# Interface mutations in a minibinder against a HicB-like antitoxin

The target is the HicB-like antitoxin of toxin-antitoxin system domain-containing protein from Eubacteriales.

Target sequence: MKFFYPVIVTKKEEGYYAEFPDLEMCTAKGETLDDVLENAREVAYTWIDTELQEDDPQLPASSDKADLQAEAGPDQDVREILITYRMMDGWEE

Starting minibinder, the first reference: SNNLNREISLEKALEILQKIFDEIADYIVKELVEPKEQKEFRAGLGEGLPIMMALVEETFGDDLTKNEILQLDVFVSKQAIEILRILKKLN

The predicted pose of the binder on its target:
């Protein structure tokens, strides 16, 4: 299963900070842009995996990347994160 | 041992943090009985997460590499997500 969520990346003096507007408490840090995006993908995977283990999973809708980018500050960039989720024992039905 | 100020490995740091988060989870389940208190805790957790990450970096920064500290930050984020899940189940 594939999920797309935008992440807001903020460049800071000591590195990069990432937060998902649609995934509560889903944040990451990294030394480089590539590091923070990979860390953000890992935390988002955990967020989705945790939700999908519930009896009635409720995945939030994705915000529009262009809308977020239009409101982004000068030190912020909006990136679309692809999360590929694979249920190893996940039989449908 | 009464001296815990040397050779804290990434694995030991994770063990310490896991124990702290287990205690937080126990507190939530046993002590936060009223929905108002649970809601206030959830809001405070969101504001407190950056503070907890800064504390982790200060506590372990002398013993661990910068990449290992970033691994602790990822771990803290994952634990906060689990705490959030527990709080949602109480309501």
């Amino acid at each position: 299963m594939k999920f797309f969520y935008p992440v807001i990346v903020t460049k800071k003096e000591e590195g990069y900070y990432a937060e998902f507007p649609d995934l509560e408490m889903c944040t990451a840090k990294g030394e480089t842009l590539d590091d923070v995006l990979e860390n953000a993908r890992e935390v988002a995977y955990t967020w989705i995996d945790t939700e999908l283990q519930e009896d009635d999973p409720q995945l939030p809708a994705s915000s529009d990347k262009a809308d977020l980018q239009a409101e982004a500050g000068p030190d912020q960039d909006v990136r679309e994160i692809l999360i590929t989720y694979r249920m190893m024992d996940g039989w449908e039905e | 041992s009464n001296n815990l100020n040397r050779e804290i490995s990434l694995e030991k740091a994770l063990e310490i943090l896991q124990k702290i988060f287990d205690e937080i989870a126990d507190y939530i389940v046993k002590e936060l009985v009223e929905p108002k208190e649970q809601k206030e805790f959830r809001a405070g957790l969101g504001e407190g997460l950056p503070i907890m990450m800064a504390l982790v970096e200060e506590t372990f920064g002398d013993d661990l590499t910068k990449n290992e500290i970033l691994q602790l930050d990822v771990f803290v984020s994952k634990q906060a997500i689990e705490i959030l899940r527990i709080l949602k189940k109480l309501n």

All structures and effects described here come from computational prediction and assessment of the interface, not from measurement.

## G46P

With G46P, the binder is expected to bind far less tightly. Gly46, in its second helix, only grazes target Met25, and the variant has no reliable binding pose. Proline lacks a backbone amide hydrogen and may distort the helix in this sequence context.

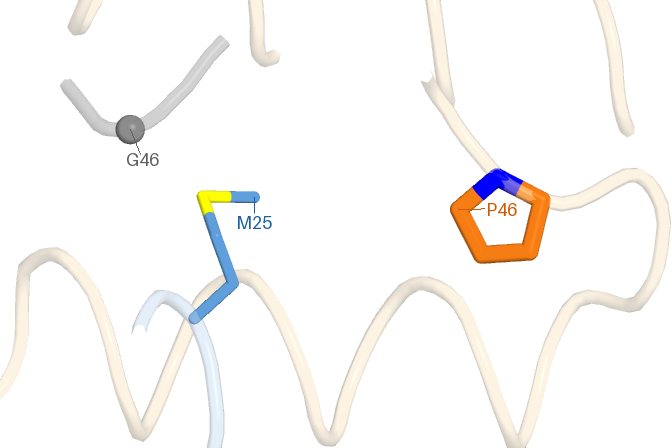
G46P near target Met25, overlaid on the reference pose, with the old side chain gray, the new one orange and target residues blue. Here and below, any dashes link polar atoms that lie close in one sampled model; a bond that most other predictions lack is treated as absent in the text.

## D73L/L84F/K88S

The D73L/L84F/K88S change seems to hurt predicted binding badly. In the reference's third helix, Leu84 rests against target Glu24 and Met25, while Asp73 skims target Lys29 and Lys88 skims target Glu24 and Trp47. The variant cannot be placed with confidence, and no single mutation can be blamed.

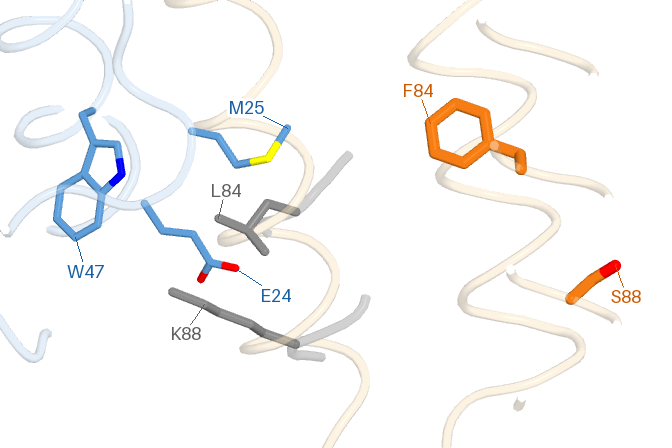
L84F and K88S overlaid on the reference pose, with target Glu24, Met25 and Trp47.

## E57K

Predicted binding after E57K is tentatively reduced. Glu57, in the binder's second helix, forms a salt bridge with target Lys29. The variant's pose is uncertain, but the charge reversal plausibly turns attraction into repulsion.

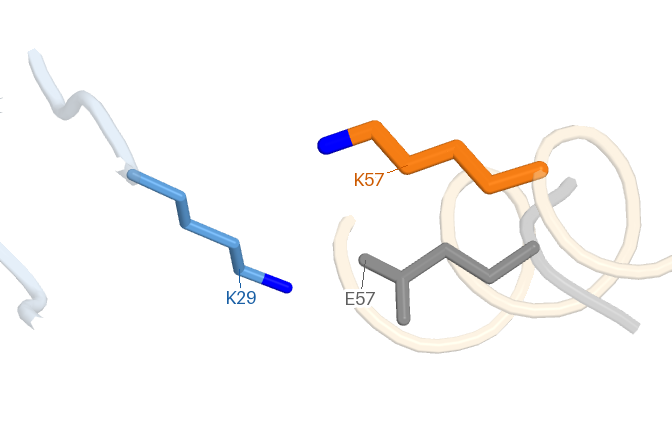
E57K beside target Lys29.

## R85M

With R85M, the binder is expected to bind about as tightly. Arg85, in its third helix, lies against target Thr50 and Glu54. Methionine keeps Thr50 and exchanges Glu54 for Trp47, while binder Ile81 gains contact with target Cys26. The new nonpolar packing may offset the lost contact, and the reference retains arginine.

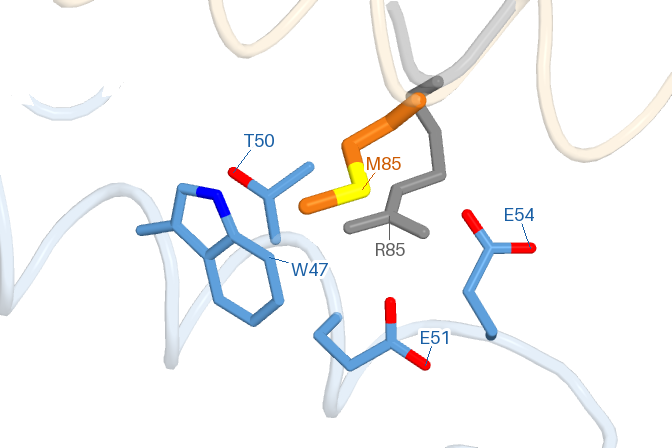
R85M with target Trp47, Thr50, Glu51 and Glu54.

## L84I

The L84I change seems to weaken predicted binding. Binder Leu84 sits against target Glu24 and Met25, whereas the isoleucine variant finds no dependable pose. The two side chains are isomers, which suggests that this site is sensitive to where the chain branches.

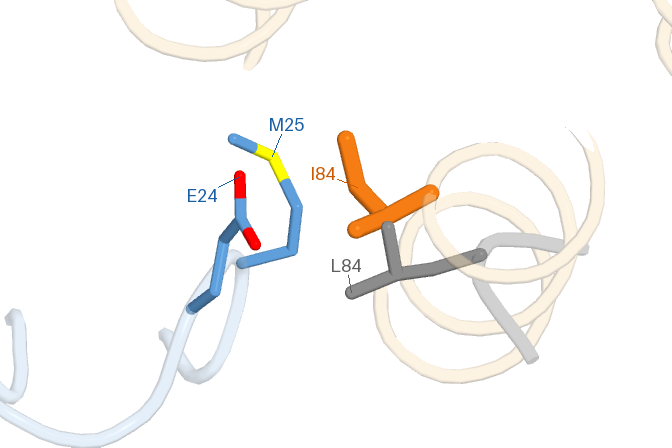
L84I beside target Glu24 and Met25.

## D73Y

After D73Y, predicted binding is sharply reduced. Binder Asp73 makes only marginal contact with target Lys29, and the variant's placement is unresolved, so contacts do not explain the size of the loss. Added bulk or the removal of a negative charge near the lysine could contribute.

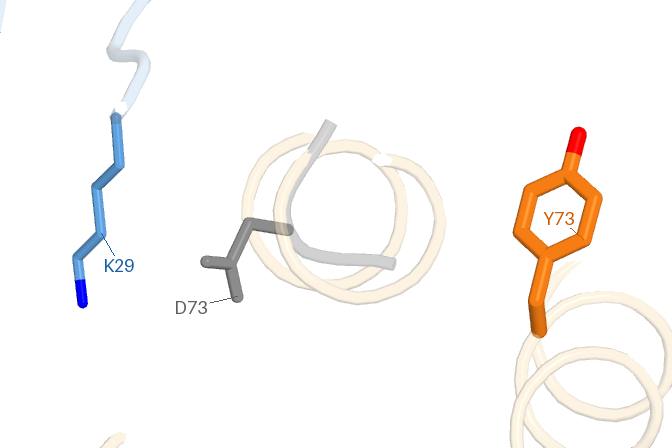
D73Y overlaid on the reference pose, with target Lys29.

## E57R

With E57R, the binder is expected to bind less tightly. Its Glu57 salt bridge to target Lys29 is no longer possible, and no trustworthy pose emerges. Together with E57K, this suggests that a positive charge is unwelcome opposite that lysine.

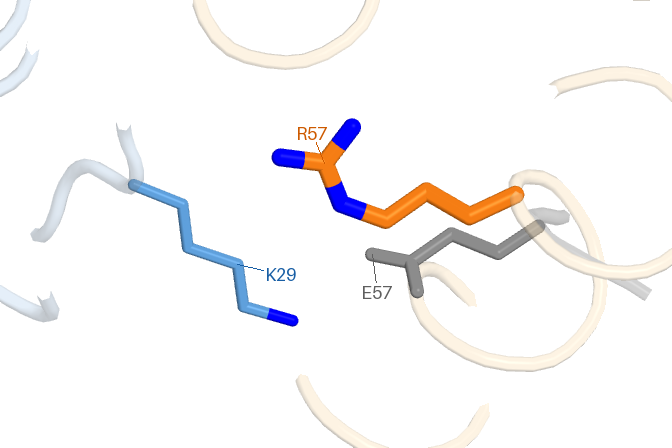
E57R beside target Lys29.

## L84Y

The L84Y change seems to hurt modelled binding. Binder Leu84 fits against target Glu24 and Met25, but the tyrosine's contacts cannot be assigned. A rigid ring with a polar tip may be too large for a site that suits leucine.

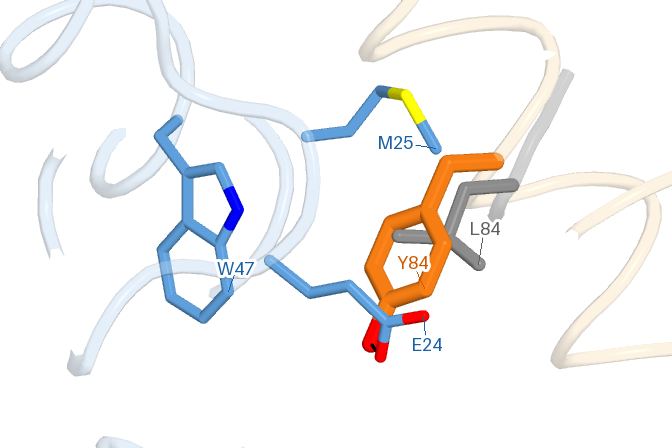
L84Y with target Glu24, Met25 and Trp47.

## V74Y

Computed binding after V74Y is tentatively reduced. Val74, in the binder's third helix, meets target Asn39, and the variant lacks a well-defined pose. Tyrosine may need more room than the facing target helix allows.

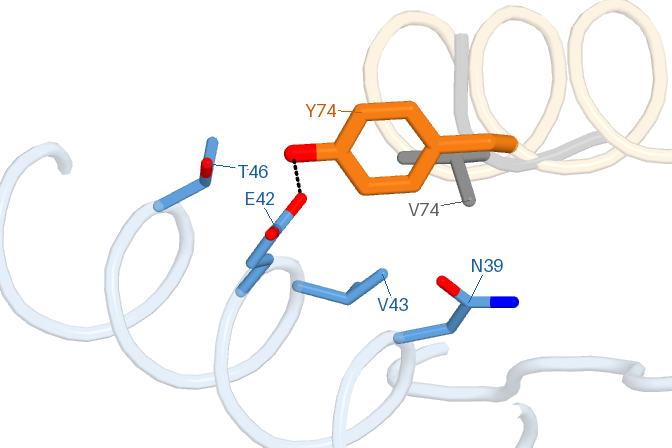
V74Y with target Asn39, Glu42, Val43 and Thr46.

## K89N

With K89N, the binder is expected to bind far more tightly, and this variant becomes the reference. Near the end of its third helix, Lys89 forms a salt bridge with target Glu54, which Asn89 replaces with a hydrogen bond. The shorter amide may cost less flexibility to hold in place, although this exchange does not by itself explain so large a gain.

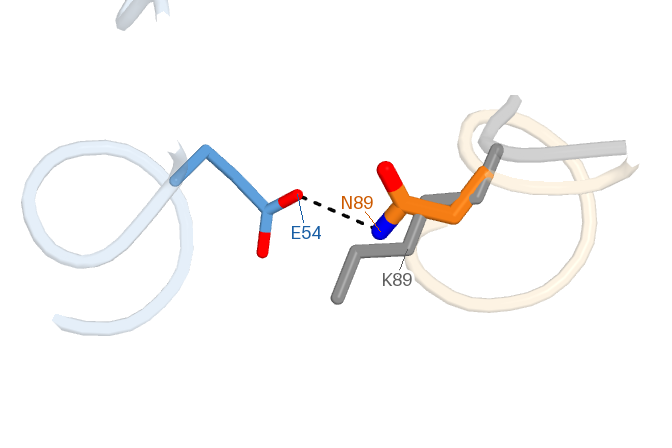
K89N beside target Glu54.

## G46P/M53Y/N89K

The G46P/M53Y/N89K change seems to hurt predicted binding severely. In the reference, Gly46 and Met53 lightly touch target Met25 and Lys29, respectively, and Asn89 hydrogen-bonds to target Glu54. The variant has no reliable pose. Undoing K89N probably contributes, but the three effects cannot be separated.

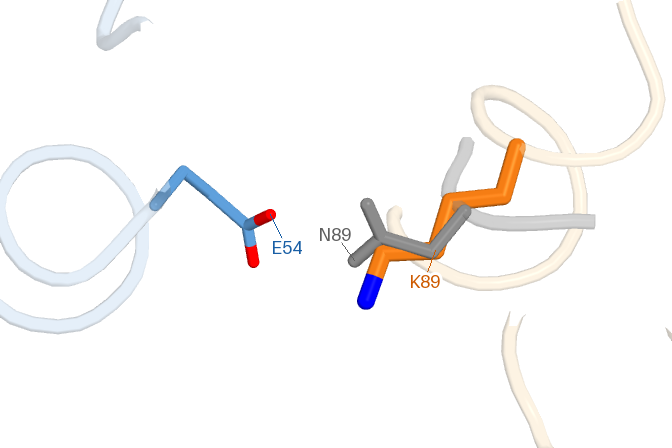
N89K beside target Glu54.

## L70Q

Predicted binding after L70Q is tentatively improved, and the mutation joins K89N in the reference. Leu70, in the binder's third helix, lies against target Lys29 and Gly30. Gln70 instead meets target Gly30 and Asp35 and hydrogen-bonds to the backbone of Glu31, although binder Lys66 stops packing against that glutamate. An amide appears to suit this polar patch, where leucine's side chain can offer no hydrogen bond.

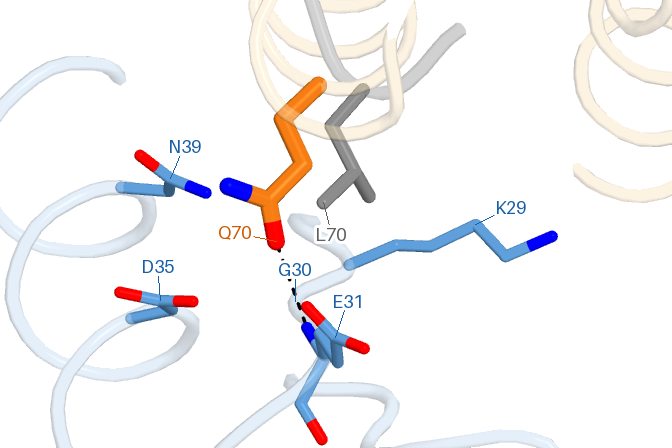
L70Q with target Lys29, Gly30, Glu31 and Asp35.

## Q70Y/K88H/N89Y

With Q70Y/K88H/N89Y, the binder is expected to bind much less tightly. The reference has hydrogen bonds from Gln70 to the target's Glu31 backbone and from Asn89 to target Glu54, plus a salt bridge from Lys88 to target Glu51. Rings may fail to reproduce these links, but the pose is uncertain and no mutation is isolated.

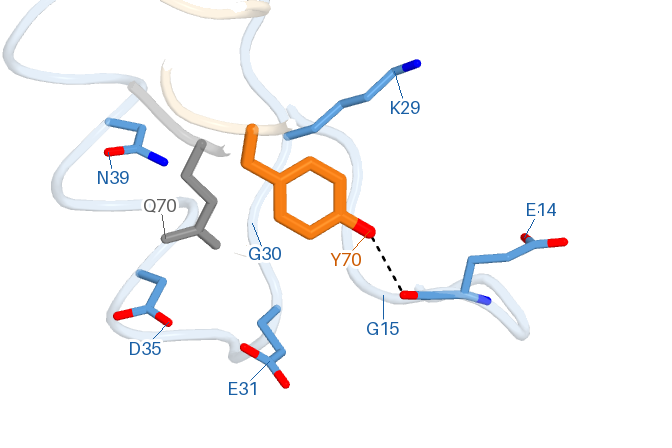
Q70Y with target residues including Lys29, Gly30, Glu31 and Asp35.

## G46P on the L70Q/K89N background

The G46P change again seems to hurt predicted binding greatly. Binder Gly46 still only brushes target Met25, and the variant cannot be positioned reliably. The two mutations retained in the third helix apparently do not help the second accommodate proline.

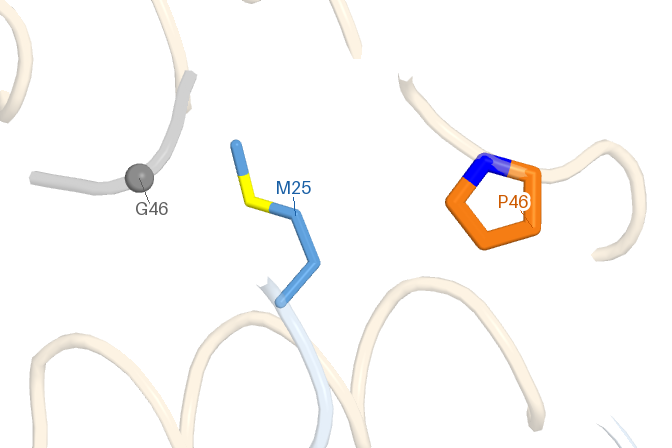
G46P overlaid on the reference pose, with target Met25.

## K66F/Q70M/N89H

After K66F/Q70M/N89H, modelled binding is greatly reduced. In the reference, Lys66 forms a salt bridge with target Glu31, Gln70 hydrogen-bonds to that residue's backbone, and Asn89 engages target Glu54. Phenylalanine and methionine cannot supply the first two interactions, which may matter, though without a credible pose the cause remains open.

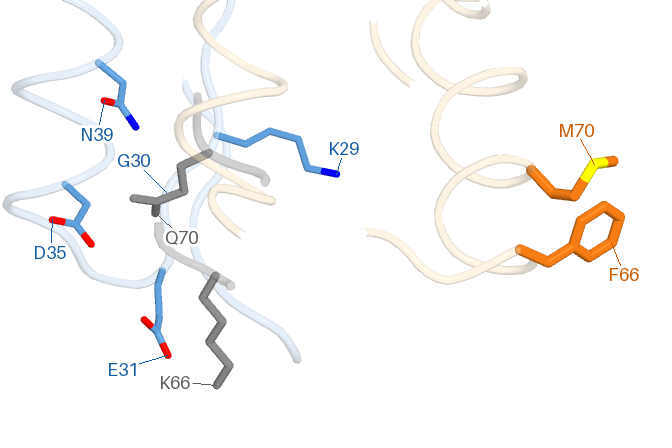
Q70M and K66F overlaid on the reference pose, with target Lys29, Gly30, Glu31 and Asp35.

## D73Q/K78R/L84K

With D73Q/K78R/L84K, the binder is expected to bind far less tightly. Its Gln73, like the aspartate, only skims target Lys29. Binder Arg78 preserves lysine's salt bridge to target Glu42 and contact with Thr46, adding a hydrogen bond to the latter but no longer packing against the former. Binder Lys84 keeps leucine's partners, target Glu24 and Met25, and also reaches Trp47.

Elsewhere, binder Glu57 loses its bridge to target Lys29, and binder Val74 loses contact with target Glu42. Binder Gln70 shifts its hydrogen bond from the target's Glu31 backbone to Asp35, while binder Lys66 regains packing against Glu31. These rearrangements, or a charge placed against target Met25, could account for the loss, but the mutations cannot be judged separately.

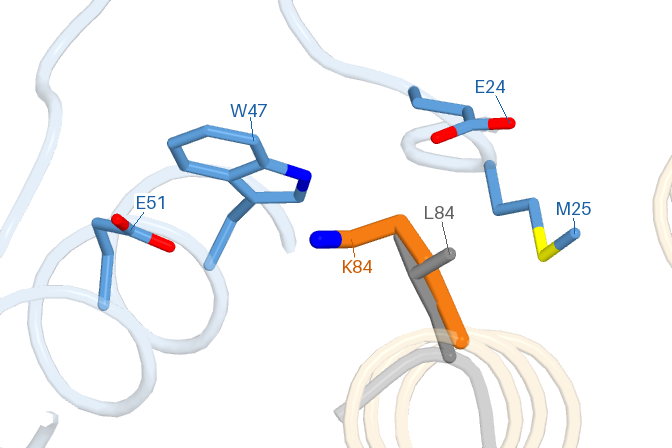
L84K with target Glu24, Met25, Trp47 and Glu51.

## G46P/P50D/M53W

The G46P/P50D/M53W change seems to help predicted binding, and all three second-helix mutations enter the reference. Where binder Met53 rests on target Lys29, Trp53 spreads across the target's strand residues Tyr17, Thr27, Ala28 and Lys29. Binder Pro46 now presses against target Met25, which glycine only grazes. Binder Pro50 hardly reaches target Tyr17, and its replacement, Asp50, has no stable partner on the target. The salt bridge from binder Glu57 to target Lys29 disappears.

The broad tryptophan ring may outweigh that loss, and removing one proline may let the helix tolerate another. Both explanations are inferences, since neither M53W nor P50D is tested alone.

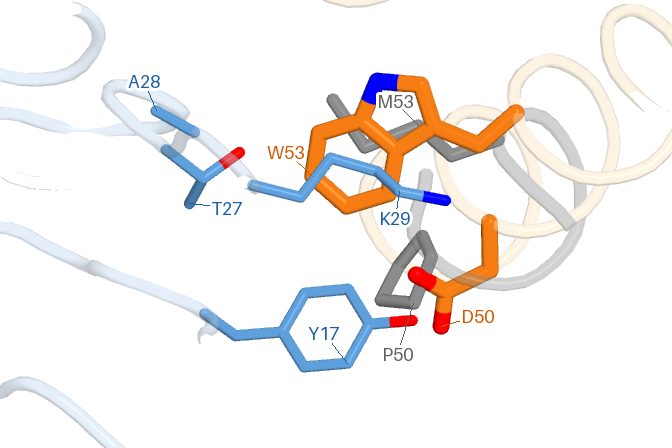
M53W and P50D with target Tyr17, Thr27, Ala28 and Lys29.

## K78L

Predicted binding after K78L is sharply reduced. Lys78, in the binder's third helix, lies along target Glu42 and Thr46 and forms a salt bridge with the glutamate. The variant's pose is unresolved, but leucine lacks both the reach and the charge that this site appears to favor.

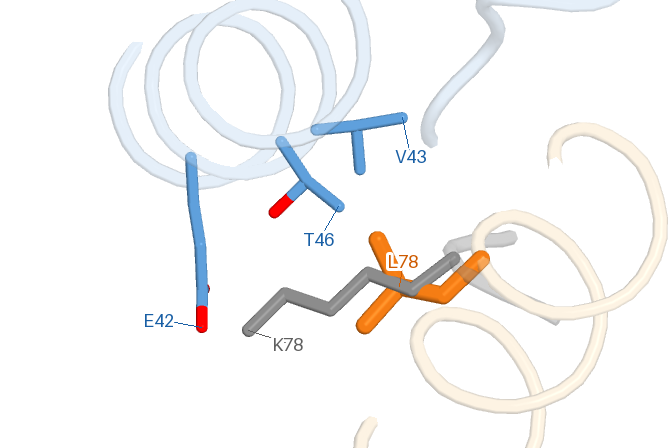
K78L with target Glu42, Val43 and Thr46.

## P46Y

With P46Y, the binder is expected to bind much less tightly. Its compact Pro46 sits against target Met25, whereas the tyrosine variant yields no dependable pose. The larger ring may crowd the site, or the helix may now rely on proline for its shape.

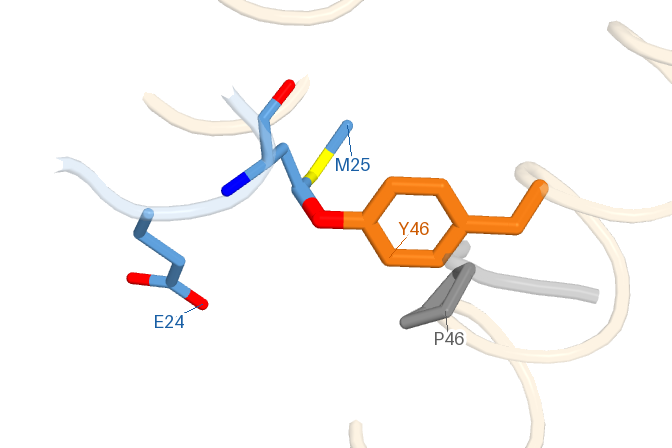
P46Y beside target Glu24 and Met25.

## G46P/P50D/M53W/L70Q/K89N

The best design overall carries these five mutations. It has a confidently modelled interface and is predicted to bind far more tightly than the starting minibinder.

Final sequence: SNNLNREISLEKALEILQKIFDEIADYIVKELVEPKEQKEFRAGLPEGLDIMWALVEETFGDDLTKNEIQQLDVFVSKQAIEILRILKNLN

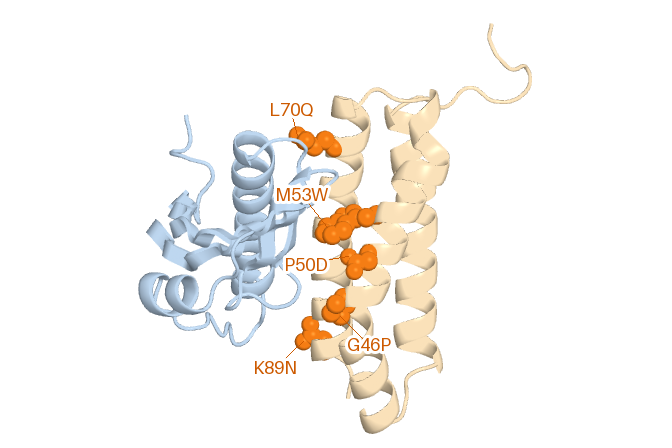
The final complex, with the target pale blue, the binder pale orange and side chains that differ from the start as orange spheres.

## What the predictions favor

The predictions favor a closely fitted, largely nonpolar center. Binder Leu45, Pro46, Leu49 and Leu84 gather around target Met25, with leucine preferred over isoleucine or tyrosine at position 84. Binder Ile81 covers target Val43, Trp47 and Thr50, and the small Val74 fits against target Asn39 and Glu42. The binder's broad Trp53 lies across the target's strands, although it is supported only in combination with Pro46 and Asp50.

Polar side chains complete the interface. Binder Arg42, Lys66, Lys78, Arg85 and Lys88 pair with target Glu24, Glu31, Glu42, Glu54 and Glu51, respectively. A long, positive side chain appears important at binder position 78, whereas position 85 tolerates methionine. Neutral amides are favored at binder positions 70 and 89, and binder Ser77 hydrogen-bonds to the backbone of target Thr27.

In the binder, the predictions disfavor a positive charge at position 57, tyrosine at 46, 73, 74 or 84, leucine at 78, and proline at 46 without the accompanying P50D/M53W mutations.